The target is a tyrosine-protein phosphatase from Gracilibacillus.

Target sequence: MVSVKLQANSSQPVNLQGVMNFRDLGGIKTKDGRSIKKNILFRAADLTDMTTSDKAFIQKISMQTIFDYRTADEATKRPDPHLERVNYIRVSVNQETGKPAYNSLEEFMQSDTFDSFANDLLMELYKSIPVGNPSYHHLMSLLKDPERNLPLVQHCAGGRDRTGVGSMLILLTLDVEWQVIVEDFLFSNVLLDKYHSQIFEKLNGMVSEERAEKFKEQFLLQERYIDMSYQNIMQNYNSFEVFLEQEYGITAEDRKKIQDYCLK

Starting minibinder sequence: FSDETIEEMRQTVEALDAEVRVARKDYNALLEAGLAPDEIKRQFNEKHQGSIDARNFRFLNSPKGQAAQQFFL

Backbone model:
Amino acid sequence: MVSVKLQANSSQPVNLQGVMNFRDLGGIKTKDGRSIKKNILFRAADLTDMTTSDKAFIQKISMQTIFDYRTADEATKRPDPHLERVNYIRVSVNQETGKPAYNSLEEFMQSDTFDSFANDLLMELYKSIPVGNPSYHHLMSLLKDPERNLPLVQHCAGGRDRTGVGSMLILLTLDVEWQVIVEDFLFSNVLLDKYHSQIFEKLNGMVSEERAEKFKEQFLLQERYIDMSYQNIMQNYNSFEVFLEQEYGITAEDRKKIQDYCLK
Amino acid sequence: FSDETIEEMRQTVEALDAEVRVARKDYNALLEAGLAPDEIKRQFNEKHQGSIDARNFRFLNSPKGQAAQQFFL
């Protein structure tokens, strides 16, 4: 079990009023001793409930891009606000099939799927989504032209899973130490603790205590989830450098330009 | 997808995991042969890209993969 600690070398929460889990990757140190510039790379939960003061922050830093990992259905139900001069791009990480697998969380939690494979579902999910995924292809293409596309906020619904994998790709590109990336991933458990507790309280009376605890254990982020994403990349491409070039067309020269722009 | 098709896809994903291990060995061999990077990419993708992409596609469209995406992403 990995203990989540707040360290000087982690993303910095930006205390927005209407957006959970909003963080600046600026200040994170890289292996060569440089740091990510502040106010250029952010991660967040969805932006639907941004207040006037939240929008003022986005305008103050001259945000160029909002990158939304959510499905069309999610975005329709909770649309991002209109922000002048900000380029909104949505490309779903999820494989969209048009129909839900289950009609409700309760139906899923009572199913054979939940019983038989619940412990391994997130491992397979994290193994699968970072490779061959059009959403991360598009995200990484924006980084190749940072003068045009940054500052950028990338987000999903909770800003933890899909955004966590996107953050991993960005931070690996910037040559951040793996353990720092893991700690940043797990930081969502800290920042969303109240939100997670509200979800878990809704499970009371819906299913048995045993099934509720099984869901809770898997739902909280664990190091092994993001480690599976990283290990799948490393095992199939032998190095992150090869993965960047083969998957995203990001050459060593491109990567240096990205680092020179994003690091100080 | 029908239940029958979904089960066939599940079985195929398991077989493709073995093919991924073979793909890694082949990639290392191409590196050791000293080929230019573009040629390594061309030969590897010609033989192996479909297997890795096929595995990911089939899991993500399986009942398990769809449930995982629905409730945990």

Every structure here, and every gain, loss or lack of change, is computed rather than measured.

## Design 1: two lysines

What happens when K41S+K64M removes positive charges from the binder's helices 2 and 3? Predicted binding stays about the same. Neither this design nor the start can be placed reliably on the target, so there are no contacts to interpret. The start remains the running best.

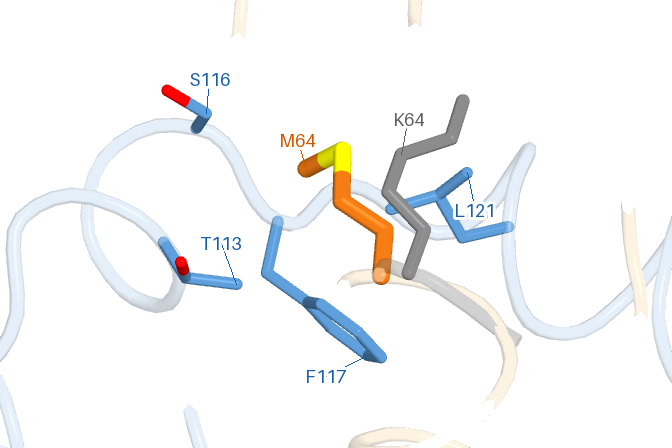
K64M near target T113, S116, F117 and L121, with the old side chain gray, the new one orange and target residues blue. These views use one predicted model apiece and draw its polar contacts as dashes; the text goes by what most predictions agree on, which may be fewer bonds.

## Design 2: a longer acid and a ring

How does D17E+R58Y fare, lengthening an acid in helix 1 and trading a charge for a ring in helix 2? It is about as good a predicted binder as the start. Its position on the target is still uncertain, and neither edit is kept.

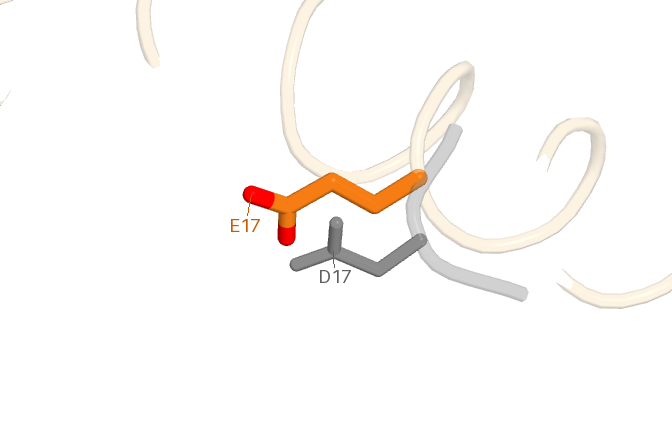
D17E, with the old binder laid onto the new pose and no target residue close enough to draw.

## Design 3: a charge and a shorter amide

What about L60K+Q66N, in helices 2 and 3? This is a poorer predicted binder than the start. A hydrophobic side chain becomes charged and an amide shortens, but without a dependable pose, contacts cannot explain the decline.

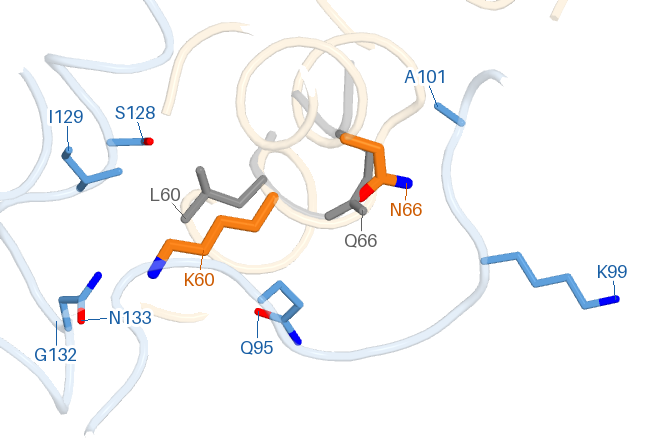
L60K+Q66N, with target residues including Q95, S128 and I129.

## Design 4: a hydroxyl and a proline

Does F44Y+P63A matter, adding a hydroxyl in helix 2 and removing a proline from helix 3? Predicted binding is essentially unchanged. Neither new residue touches the target consistently, which may be why, and the start stays the running best.

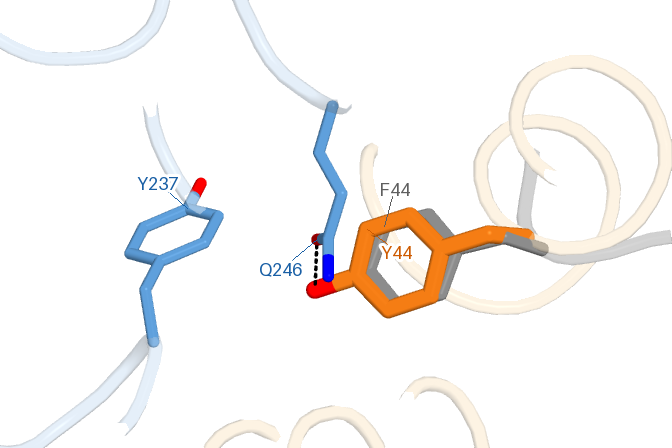
F44Y near target Y237 and Q246, with the old binder laid onto the new pose.

## Design 5: helix 2 and the tail

What comes of D53E+L73F? The design is level with the start as a predicted binder. The helix 2 residue stays acidic and the terminal residue stays hydrophobic, and the binder still finds no definite seat.

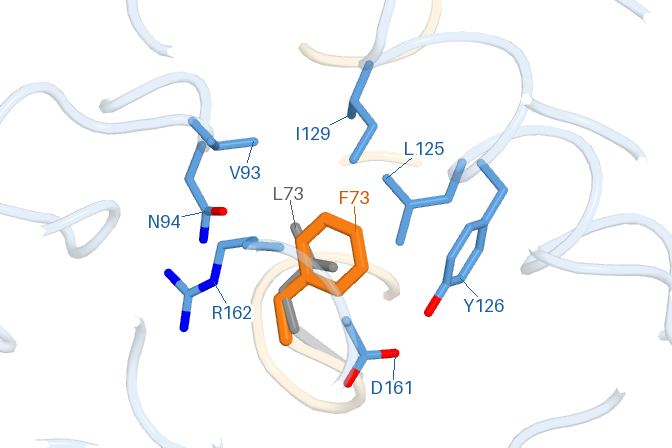
L73F among target residues including N94, L125, Y126 and R162.

## Design 6: aspartate and histidine

And if D17E in helix 1 is paired with H48Y in helix 2? The result is a better predicted binder, and D17E+H48Y becomes the running best.

The binder now has a defined pose, with its E17 resting against target P134, while its Y48 makes no lasting contact. Glutamate's extra reach may help, but D17E brought no gain alongside R58Y in design 2. With neither edit tested alone, the credit belongs to the pair.

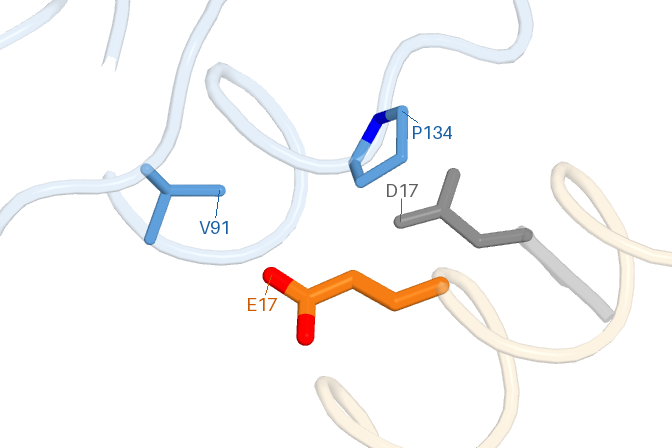
D17E near target V91 and P134, with the old binder laid onto the new pose.

## Design 7: amides to acids

How does the running best respond to N45E+N56D in helix 2? It becomes a poorer predicted binder, and its pose turns uncertain. Before the edits, binder N45 has no regular partner, whereas N56 lies against target S128 and hydrogen-bonds to its backbone. Aspartate lacks asparagine's hydrogen-bond donor and is costly to bury, making N56D the likelier cause.

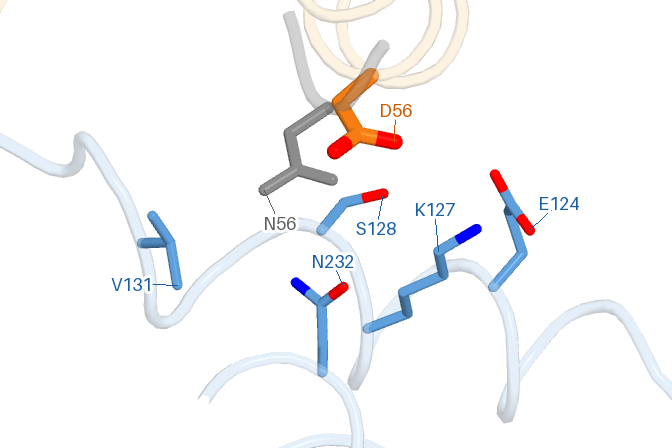
N56D with target residues including E124, K127 and S128.

## Design 8: opposite charges

What if helix 2 takes both an acid and a base, through N56D+L60K? This too is a poorer predicted binder, with no reliable placement. In the running best, binder L60 nestles against target Q95, S128 and I129, beside the bond from binder N56 to target S128. Charges may be hard to bury here, though their separate effects are unknown.

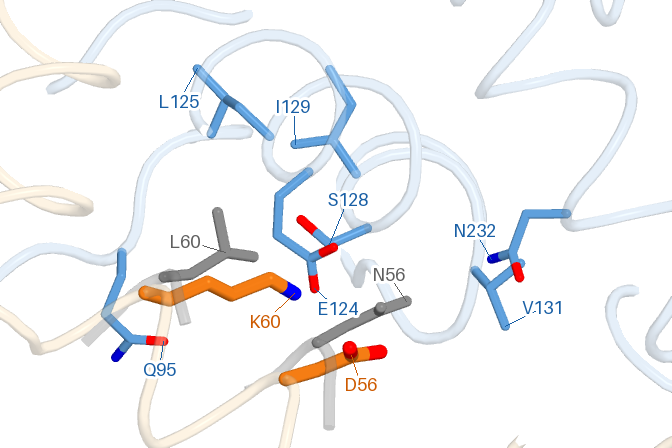
N56D+L60K with target residues including Q95, S128 and I129.

## Design 9: asparagine and arginine

Where does N56D+R58Y leave the design? It is a poorer predicted binder than the running best, and the pose is no longer clear. Of these helix 2 residues, N56 bonds to target S128 while R58 has no consistent contact. Every design containing N56D has declined, which implicates that edit without isolating it.

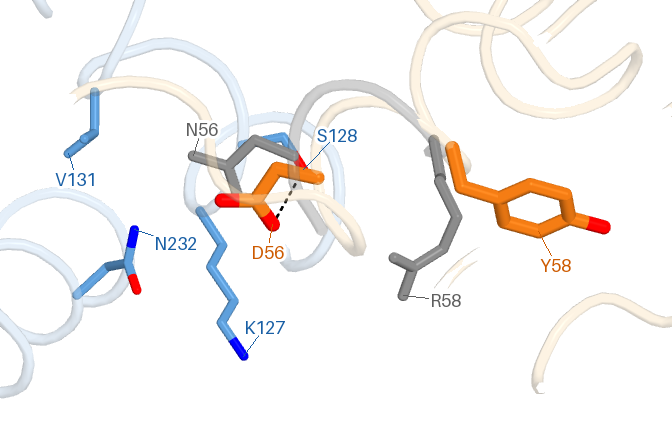
N56D+R58Y near target K127, S128, V131 and N232.

## Design 10: two hydrophobic sites

What do L16R+F72L, in helices 1 and 3, produce? A poorer predicted binder, without a settled pose. In the running best, binder L16 touches target P134 and H137, and binder F72 sits among target F108, F117, L122, F215, Q218 and F219. Leucine probably fills that aromatic pocket less well than a ring, although the new arginine could also contribute.

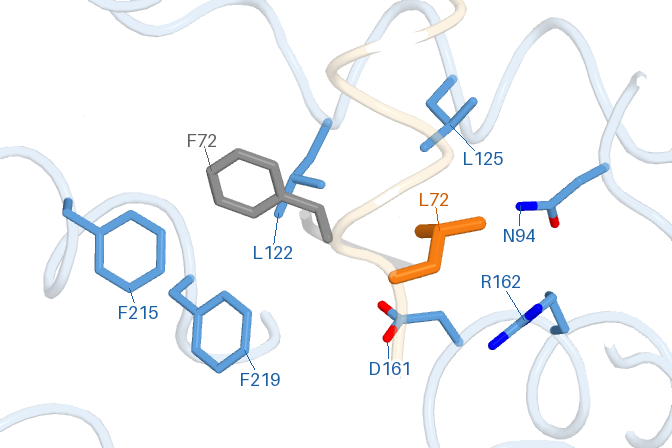
F72L among target residues including L122, F215 and F219.

## Design 11: leucine and glycine

How about L60K+G65I, in helices 2 and 3? The pair makes a poorer predicted binder that cannot be placed with confidence. Binder G65 has no stable contact to lose, but binder L60 lies on target Q95, S128 and I129. A charge beside that isoleucine may be unwelcome, in keeping with the other L60K designs.

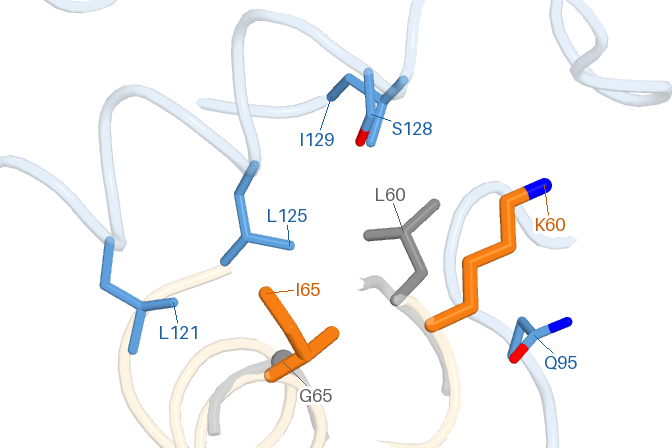
L60K+G65I near target Q95, L121, L125, S128 and I129.

## Design 12: polarity without charge

What follows from F1Y+L60Q? Again the design is a poorer predicted binder with an uncertain pose. Binder F1, in the opening loop, rests on target D145 before the edit. Glutamine, like lysine, puts a polar group where binder L60 meets target I129, suggesting that the site prefers a hydrophobic residue, though F1Y may share the blame.

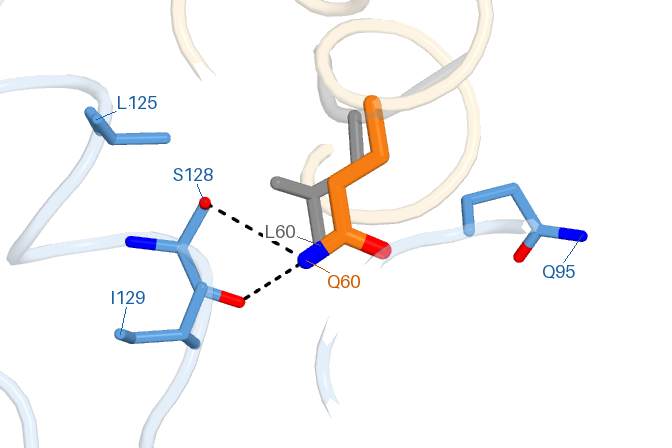
L60Q near target Q95, L125, S128 and I129.

## Design 13: both ends of the chain

What happens with F1K+F72L? A poorer predicted binder results, and its placement is unresolved. Lysine at binder position 1 could in principle pair with target D145, but no such bond is established. As in design 10, taking binder F72's ring out of the aromatic pocket is a plausible cost.

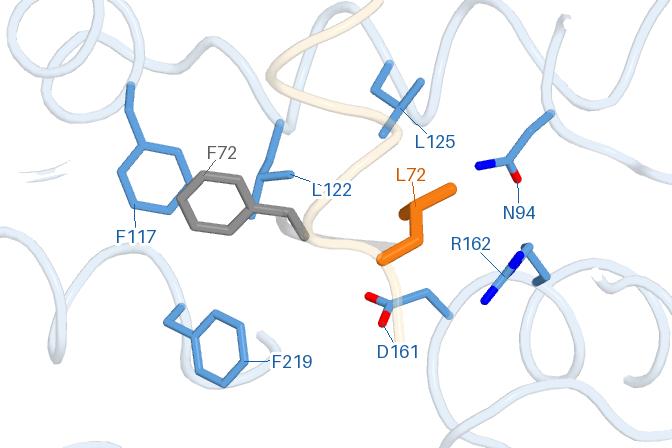
F72L with target residues including F117, L122 and F219.

## Design 14: rings to branches

How does isoleucine serve in F59I+F71I? The design is a poorer predicted binder and lacks a clear pose. In the running best, F59 of helix 2 lies against target L121, E124 and L125, and F71 of helix 3 against target Y102, S104, L105 and F108. Isoleucine is still hydrophobic, so size or flatness probably matters at one or both sites.

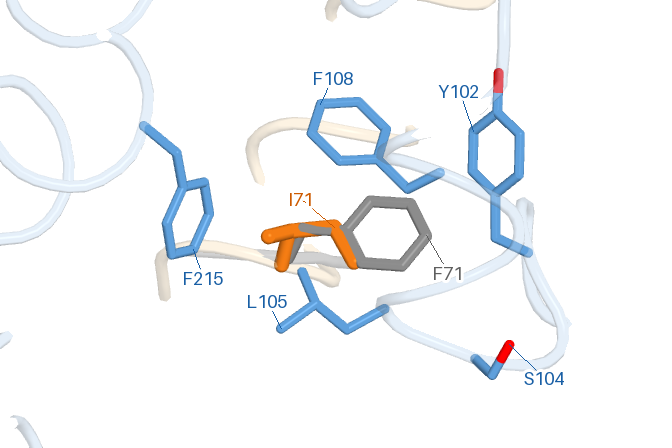
F71I near target Y102, S104, L105, F108 and F215.

## Design 15: longer side chains

What is the effect of A33K+N61Q, in helices 1 and 2? It gives a poorer predicted binder whose position is in doubt. Beforehand, binder A33 has no persistent contact and binder N61 only grazes target Q95, so the contacts do not explain this loss.

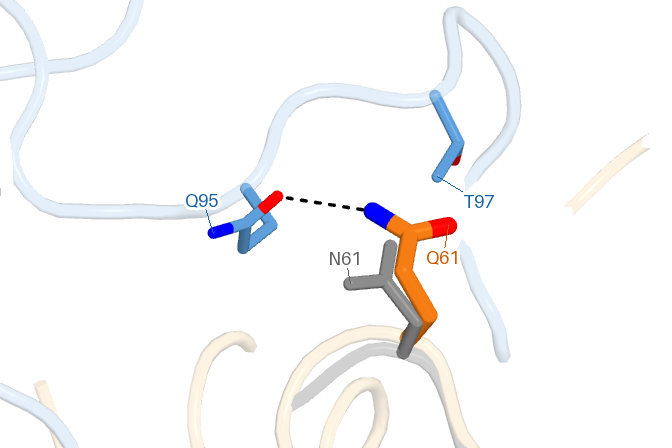
N61Q near target Q95 and T97.

## Design 16: a charge reversal and added bulk

What does R55D+A68I do? Predicted binding barely moves, and the running best stays. In helix 2, R55D gives up a salt bridge with target E124 but also removes a like charge near target K127, and the aspartate finds no regular partner. In helix 3, I68 keeps alanine's contacts with target L121 and L125 and adds F117. Gains and losses may cancel.

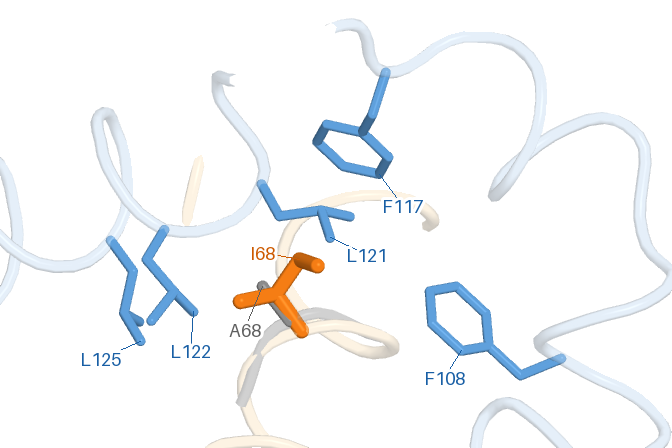
A68I among target F108, F117, L121, L122 and L125.

## Design 17: one larger, one smaller

How does F1W+F71I compare? It is a poorer predicted binder, with no dependable pose. The edits enlarge the binder's ring at target D145 and remove its ring beside target Y102 and F108. F71I also featured in design 14, which points toward it, but every design altering binder F1 has declined too.

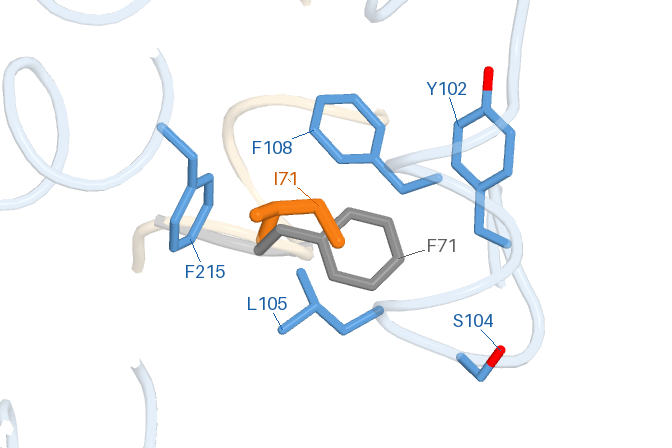
F71I with target residues including Y102, L105 and F108.

## Design 18: arginine and glycine

What happens when R58Y in helix 2 joins G65I in helix 3? This is a far better predicted binder, and R58Y+G65I is carried forward. Neither old residue engages the target consistently. Now binder Y58 hydrogen-bonds to target E124, and binder I65 supplies hydrophobic surface against target L125.

The pose also shifts. Binder R21 meets target N236, while binder R24 bonds to that residue's backbone and lies against target Y237. Binder F1, V13 and L16 leave target D145, H138 and P134, respectively. Both edits appeared earlier with other partners and no gain, so their value may depend on each other or may have been masked.

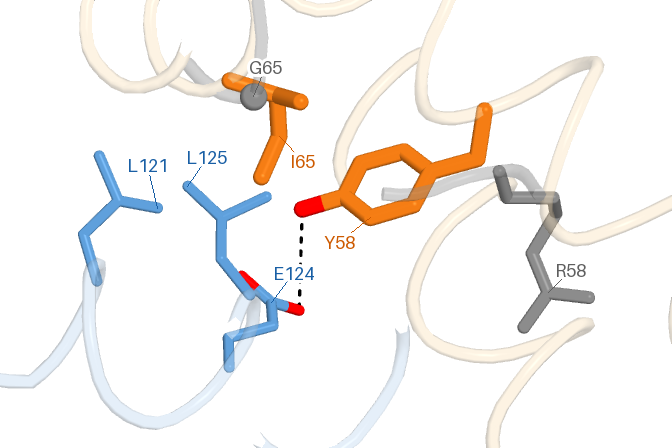
R58Y+G65I near target L121, E124 and L125.

## What this target wants

The best design overall carries D17E+H48Y+R58Y+G65I and is a far better predicted binder than the start, with a confidently modelled interface.

Final sequence: FSDETIEEMRQTVEALEAEVRVARKDYNALLEAGLAPDEIKRQFNEKYQGSIDARNFYFLNSPKIQAAQQFFL

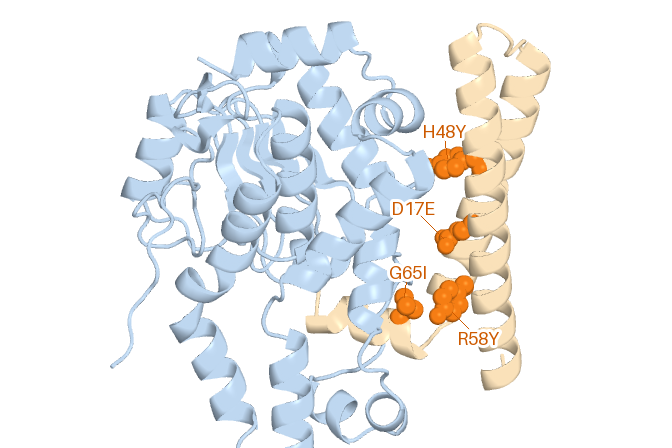
The whole final complex, with the target pale blue, the binder pale orange and side chains that differ from the start as orange spheres.

The predictions favor aromatic rings at the end of helix 3: binder F71 against target Y102, L105 and F108, and binder F72 in the pocket lined by target F108, F117, F215 and F219. They also favor hydrophobic cover for target L125, supplied by binder F59, I65 and L73.

Around this core, they favor polar side chains with reach. Binder E17 forms a salt bridge with target K127, and binder Y48 and Y58 hydrogen-bond to target E247 and E124, respectively. Binder R21, R24 and N28 bond to the target patch of N236, Y237 and Q246, while binder R55 bonds to the target backbone at S128, V131 and G132.

The predictions argue against aspartate at binder position 56, lysine or glutamine at 60, and smaller aliphatic residues in place of the rings at 59, 71 and 72. These cautions come from paired edits made before the pose shifted, after which binder N56 and L60 both rest on target Q95.